# Mutating a minibinder against a phage terminase small subunit

The target is the terminase small subunit from an unclassified member of the Caudoviricetes.

Target sequence: MNIFEAASRQKLRFATNKGNLTVEQLWDLPLTSSKGLSLNEIGMGIKHALRDTEIDSLVDTGTNPERVKMTLSLDIIKHIIAVKQAENADARKAADRKAEKEKLLGLLAEKQDAALKGLTEDQIKARLAELEG

Starting binder sequence: DIAQKVYHKLMHVQFAIYFLQSLLQEAMSDPGSNAPRVKRLQKVIKRKQKRAKKLAKKLEKLKAQ

Predicted starting complex, target first:
Amino acid sequence: MNIFEAASRQKLRFATNKGNLTVEQLWDLPLTSSKGLSLNEIGMGIKHALRDTEIDSLVDTGTNPERVKMTLSLDIIKHIIAVKQAENADARKAADRKAEKEKLLGLLAEKQDAALKGLTEDQIKARLAELEG
Amino acid sequence: DIAQKVYHKLMHVQFAIYFLQSLLQEAMSDPGSNAPRVKRLQKVIKRKQKRAKKLAKKLEKLKAQ
């Protein structure tokens, strides 16, 4: 089953100091934060809860609904983090390409200006005549 | 450096407590059939709350330096 379908059918919520967040609201959170609410902090909290609720028994008595819900919650957080990290990487790449393009266009303009400055007065007049004809 | 590491440890424990408390509230909606889970969750939450208090005190000492 798709984890987002599972989350929707269970009406999954993420308890935080800012209230119970929906899956949709998680997309608005930053990946990390030095002072506030972030996806990393929520995910690390769930990882700690999973560790604290691990069963110390060789006999498997079946389902642990708390751990099933924790695992789903963590999978949701991990997926959102991965998508946002990929979006950040793509945005950085696009910005780098844009910066390089701007630099190259500037260099091209400098070379074109240098070529024009190398023209004699007669060559300039000839060029202007071409554009008017 | 050290204070920021303690702060993040404290935050991780606090978020674990928020999550565990939400699970406890759900388990308490049918307490007759969920009694063992309620007891287990209450025990884990108490342990995490003690840990959070220790980390909060450590952070206060580091800020006072």

Every structure and binding effect described here is a computational prediction rather than a measurement.

1. The starting binder, our first parent sequence, receives L23K and E26A in helix 1 and R40E in helix 2. The modelled interface deteriorates sharply, and no reliable pose remains. Binder L23 had packed against target E66 and M70, while E26 formed a salt bridge with target K69. Losing both nonpolar packing and a charge pair may be responsible.

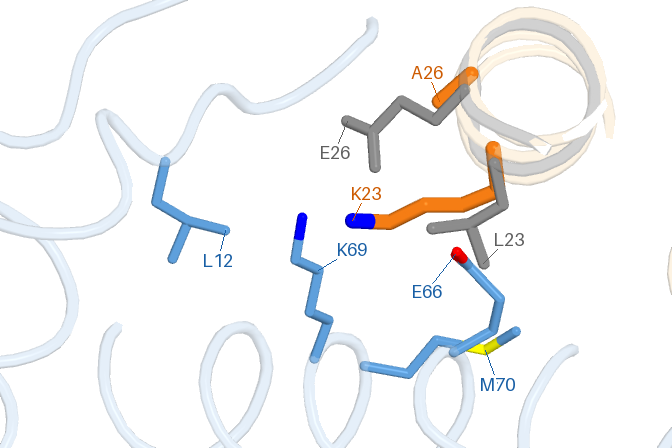
L23K and E26A are shown near target E66, K69 and M70, with old side chains gray, new ones orange and target residues blue. Only one of the repeated predictions is pictured each time, with dashes for its possible hydrogen bonds; some don't hold up in repeat predictions, and the text doesn't count them.

2. Y7H and F15A, both in helix 1, are predicted to be tolerated. The hydrogen bond from position 7 moves from the backbone of target K35 to that of S34. Phenylalanine had touched target T16, L37, E41 and I42, whereas alanine reaches only E41. The contacts do not explain why this costs so little. The parent sequence stays.

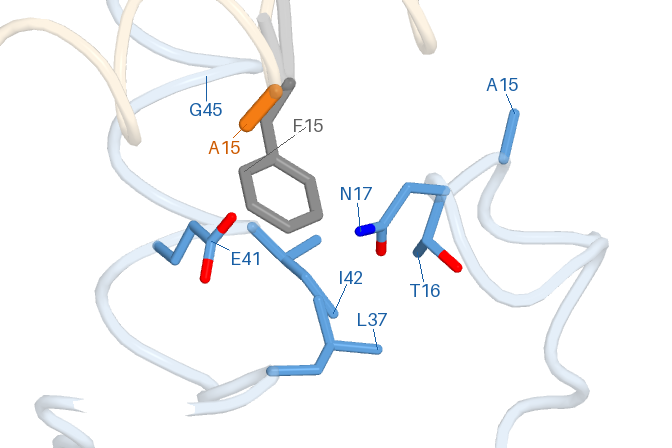
F15A is shown with target T16, L37, E41 and I42.

3. With F15I and V44T, the binder scores about level with the parent sequence, which is retained. Isoleucine packs against target E41, I42 and G45, and threonine, in helix 2, preserves the contact with target D52. Position 15 again seems able to do without an aromatic ring.

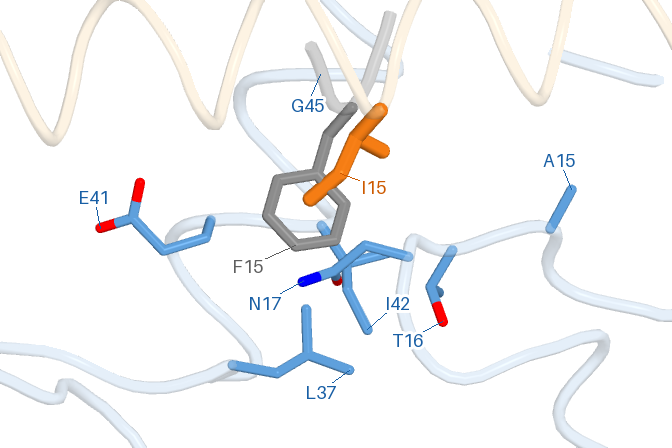
F15I appears beside target E41, I42 and G45.

4. Y7H, E26G and R37K give a poorer predicted binder and are dropped. Histidine keeps the hydrogen bond to the target K35 backbone, but the salt bridges from binder E26 to target K69 and binder R37 to target E66 disappear. Their loss plausibly outweighs a new bridge between binder R40 and target D56.

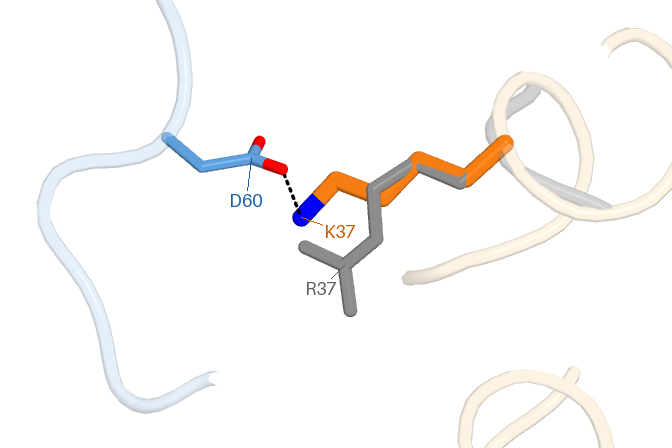
R37K is shown with target D60, with the old binder laid onto the new pose.

5. L20I and V44T leave predicted binding essentially unchanged, and neither is adopted. In helix 1, isoleucine rests on target A49 just as leucine did, consistent with their similar size and chemistry. Threonine only grazes target D52.

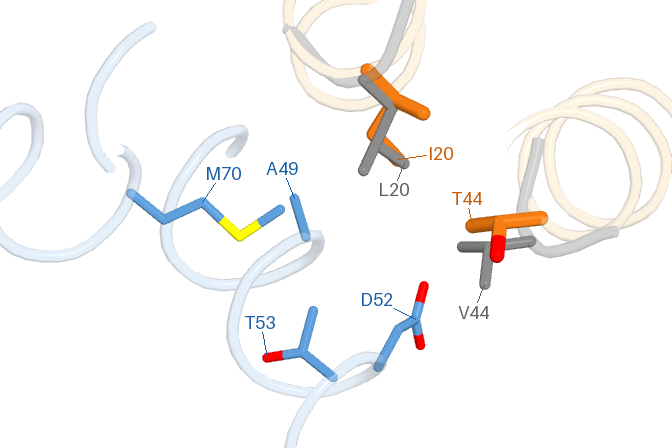
L20I and V44T are drawn with target A49 and D52.

6. The variant carrying H12Y and K43R outperforms the parent sequence in silico. In helix 1, tyrosine keeps histidine's packing against target E41, M44 and H48, but hydrogen-bonds to target N40 instead of E41. Binder H8 also loses its bond to target E41. Position 43 makes no lasting target contact either way, so tyrosine's longer reach is a plausible, though not isolated, cause. Both mutations are carried forward.

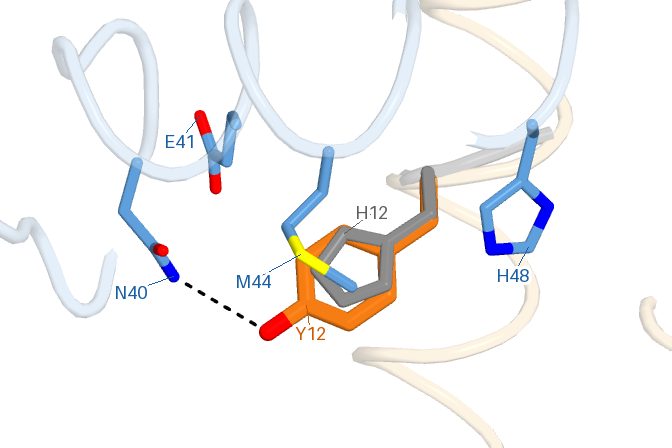
H12Y is shown among target N40, E41, M44 and H48.

7. M11L, Y12R and L20F score far below the new parent sequence and are discarded. Arginine touches only target M44, giving up the hydrogen bond to target N40 and the packing on E41 and H48. Leucine gains target G36, and phenylalanine reaches target M70 as binder L23 loses it. The added contacts apparently cannot offset the losses.

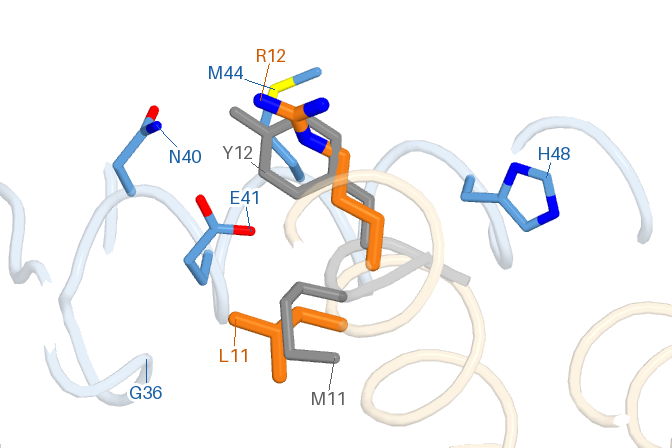
Y12R and M11L appear with target G36, N40, E41 and M44.

8. F19Y and L20I are predicted to be damaging and are not kept. Binder F19, in helix 1, sits against target I46, A49, M70 and S73; tyrosine retains all but S73. Since L20I was tolerated in trial 5, the likelier problem is a hydroxyl group in a largely nonpolar pocket.

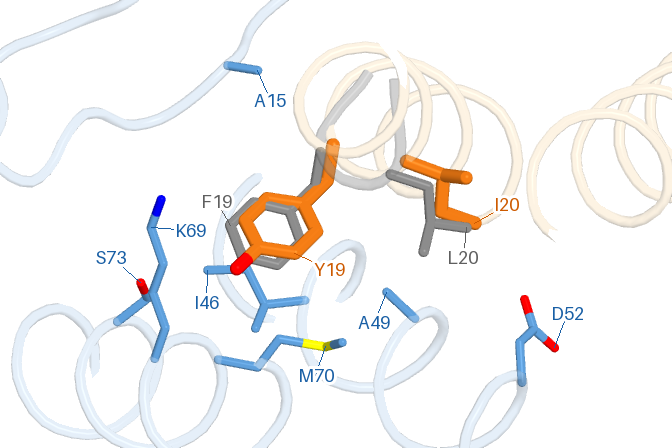
F19Y and L20I are shown with target I46, A49, M70 and S73.

9. F15H and A16L make a much poorer predicted binder, which cannot be placed reliably and is set aside. Binder A16 had lain against target G45, where the helices probably approach too closely for leucine. Histidine also brings polarity to a position facing target L37 and I42, so either mutation could contribute.

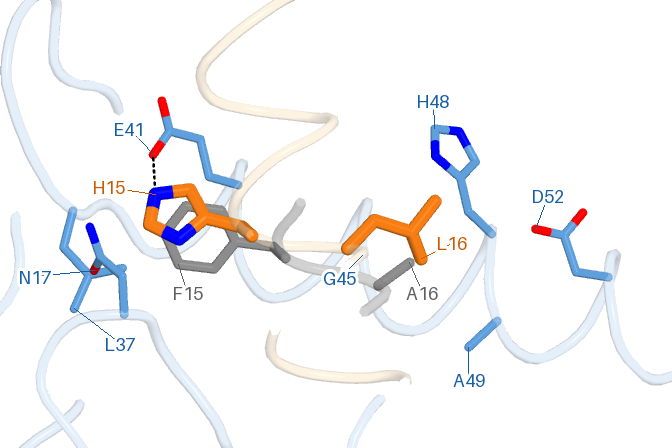
F15H and A16L are drawn near target L37, E41 and G45.

10. With L23I and A27I in helix 1, the modelled interface improves. Binder I23 keeps target E66 and K69 but loses M70, and I27 brushes target E66 where alanine made no steady contact. Isoleucine may suit the hydrocarbon stems of these charged residues, although such modest contact changes do not clearly explain the gain. Both mutations join the parent sequence.

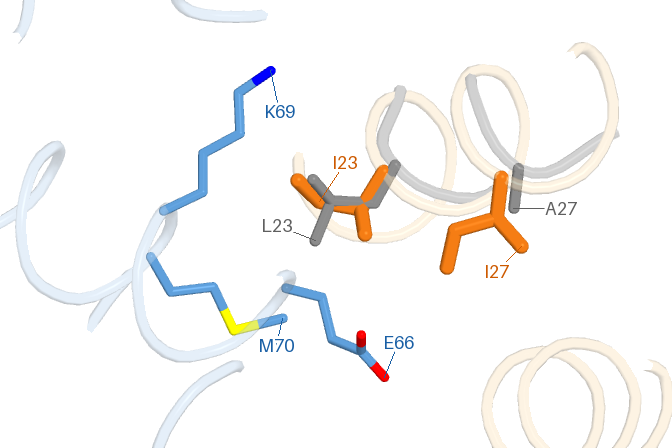
L23I and A27I appear beside target E66, K69 and M70.

11. A16Q and S22M underperform badly in silico, yielding no dependable pose, and are rejected. Binder S22 had only skimmed target A15, while A16 packed against target G45. As in trial 9, crowding at position 16 is a reasonable inference, but neither trial tests it alone.

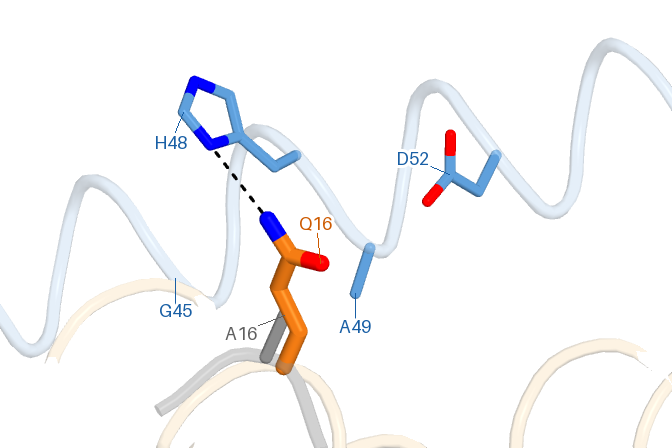
A16Q is shown with target G45, H48 and A49.

12. F19L and K48V are predicted to be neutral, so the parent sequence stands. Leucine still contacts target I46 and M70, suggesting that another nonpolar side chain can serve this pocket. In helix 2, valine keeps lysine's packing on target D52 but forfeits the salt bridge to it and the hydrogen bond to target H48, with no evident net cost.

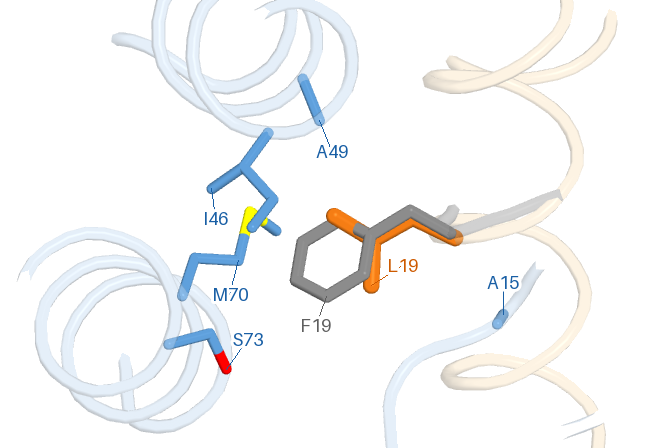
F19L is drawn among target I46, A49, M70 and S73.

13. Together, K9E, L41Y and V44I are predicted to be advantageous. In helix 2, leucine had scarcely reached target T53, whereas tyrosine lies against target T53, E66 and M70. Binder I44 maintains the contact with target D52, and E9 in helix 1 just grazes target H48. The ring's broader coverage may explain the gain, though its share is not isolated. All three mutations enter the parent sequence.

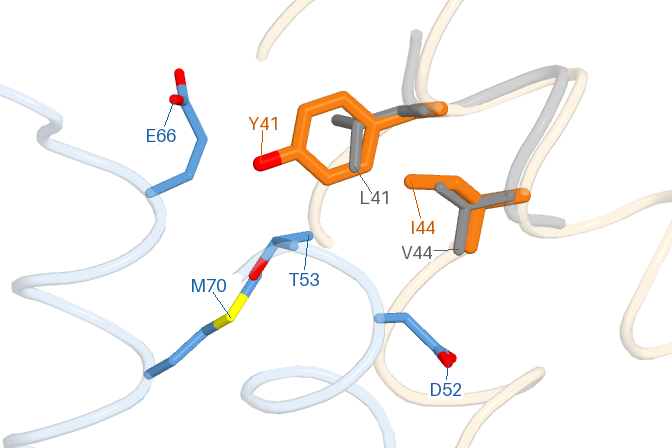
L41Y and V44I are shown with target D52, T53, E66 and M70.

14. Y7N and Y18T, in helix 1, score below the parent sequence and are left behind. Asparagine loses the hydrogen bond to the target S34 backbone. Threonine keeps target A15 and T16 but no longer touches N17. The shorter side chains seem less able to reach across these target loops.

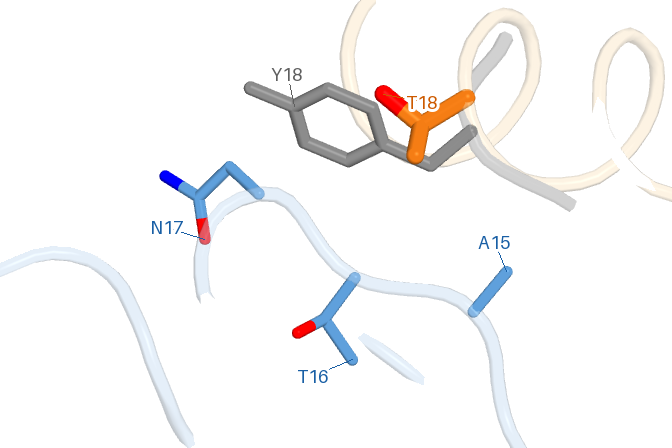
Y18T appears next to target A15, T16 and N17.

15. After F19E and R40V, the modelled interface deteriorates greatly, and neither is retained. Glutamate still contacts target I46, A49 and M70, but burying a charge among them is probably costly. Valine gives up only arginine's glancing contacts with target D52, T53 and I55.

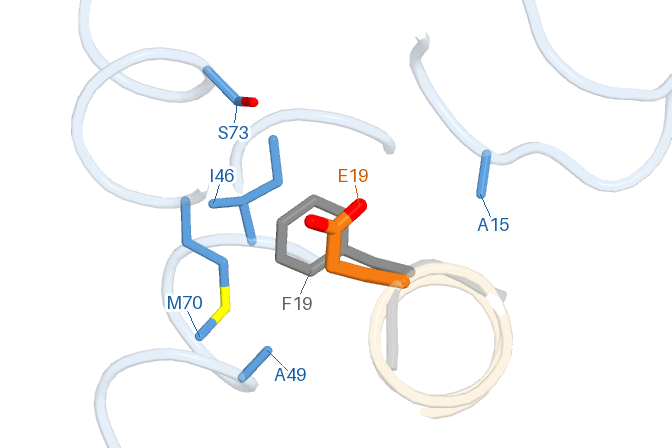
F19E is shown with target I46, A49 and M70.

16. F19R, R40N and Y41R are predicted to be severely damaging, and the parent sequence is unchanged. No trustworthy pose emerges. Charges replace both the ring in the pocket around target I46 and the ring covering target T53, E66 and M70, which could undermine packing from both binder helices.

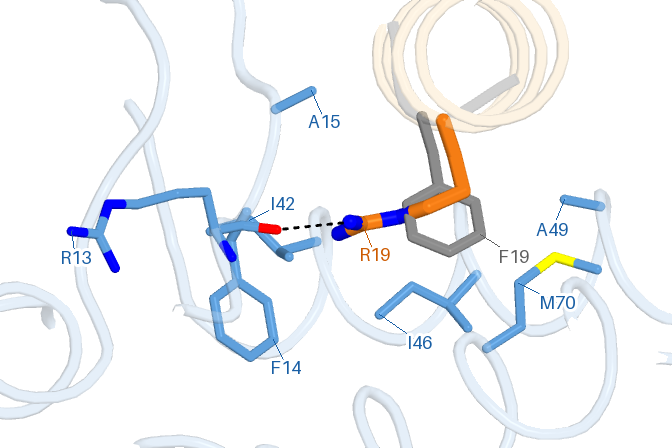
F19R is drawn near target I42, I46, A49 and M70.

17. L20E and K48P produce a far poorer predicted binder, also without a credible pose, and are dropped. Glutamate puts a charge where leucine met target A49. Proline replaces the lysine that bonded to target H48 and D52. Since losing those bonds was tolerated in trial 12, any harm from proline more likely comes from distorting helix 2.

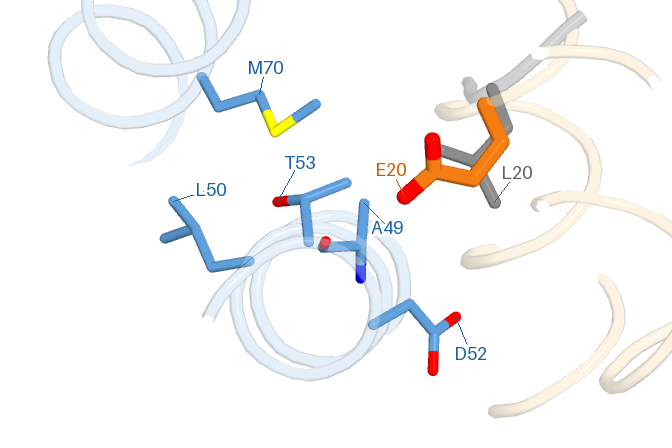
L20E is shown near target A49, L50 and T53, with the variant laid onto the earlier design's pose.

18. F19R and Y41W score far below the parent sequence, which stays in place. Arginine hydrogen-bonds to target S73 and the target R13 backbone but abandons I46 and A49. Tryptophan keeps target T53 and E66 while losing M70. New hydrogen bonds seem a poor exchange for nonpolar packing here.

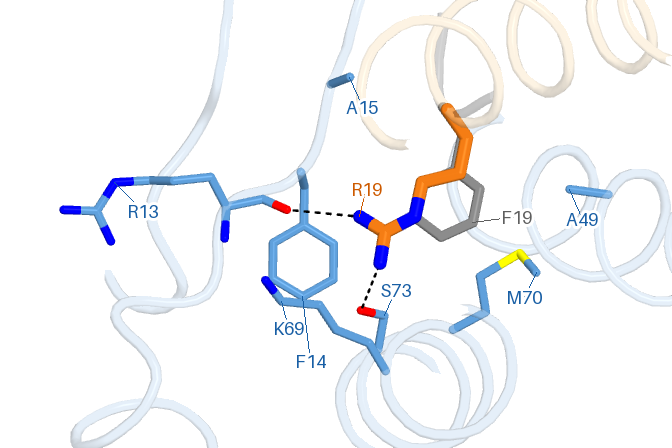
F19R appears with target R13, A49, M70 and S73.

19. E9Q, Y12H and Y18Q underperform by a wide margin in silico and are not adopted. Histidine hydrogen-bonds to target E41 instead of N40, reversing the switch in trial 6. Binder Q18 bonds to the target N17 backbone but loses target A15, and Q9 makes no steady contact. Binder F15 also loses target G36 and I42. Removing both tyrosines may loosen the fit along the target's loops.

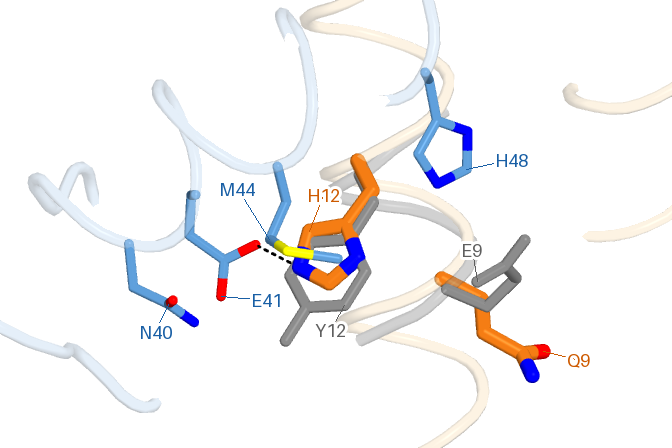
Y12H and E9Q are shown with target N40, E41, M44 and H48.

The best design comes from trial 13 and carries K9E, H12Y, L23I, A27I, L41Y, K43R and V44I. It is a far better predicted binder than the start, and its interface is modelled with confidence.

Final binder sequence: DIAQKVYHELMYVQFAIYFLQSILQEIMSDPGSNAPRVKRYQRIIKRKQKRAKKLAKKLEKLKAQ

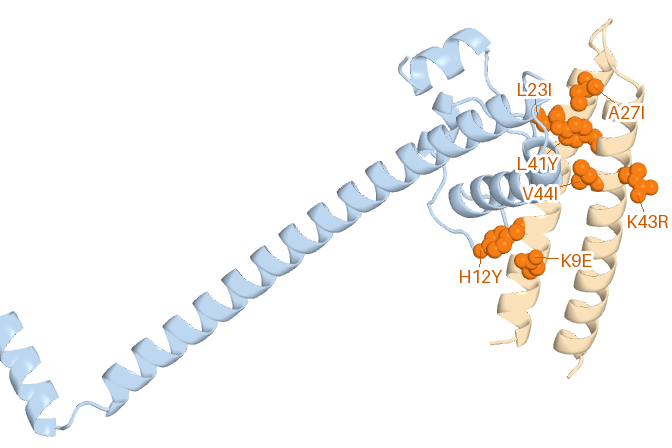
The whole final complex is shown with the target pale blue, the binder pale orange and side chains that differ from the start as orange spheres.

At the center of the interface, the predictions favor a nonpolar face on binder helix 1. Position 19 suits phenylalanine or leucine against target I46 and M70, position 20 suits leucine or isoleucine against target A49, and position 16 seems best left small opposite target G45. Binder position 15 is more forgiving, accepting alanine or isoleucine in the combinations tried.

Around this core, the predictions favor binder tyrosines: Y12 at target N40, E41 and M44, Y18 along target A15 to N17, and Y41 over target T53, E66 and M70. The preferred design also has isoleucines at 23 and 27 beside target E66 and at 44 beside target D52. It retains the salt bridges from binder E26 to target K69 and binder R37 to target E66, while the one from binder K48 appears dispensable.

The predictions disfavor charge at binder positions 19 and 20, a hydroxyl at 19, bulk at 16, loss of the tyrosines at 12, 18 and 41, and proline within helix 2. Because every trial combines mutations, each of these preferences remains an inference.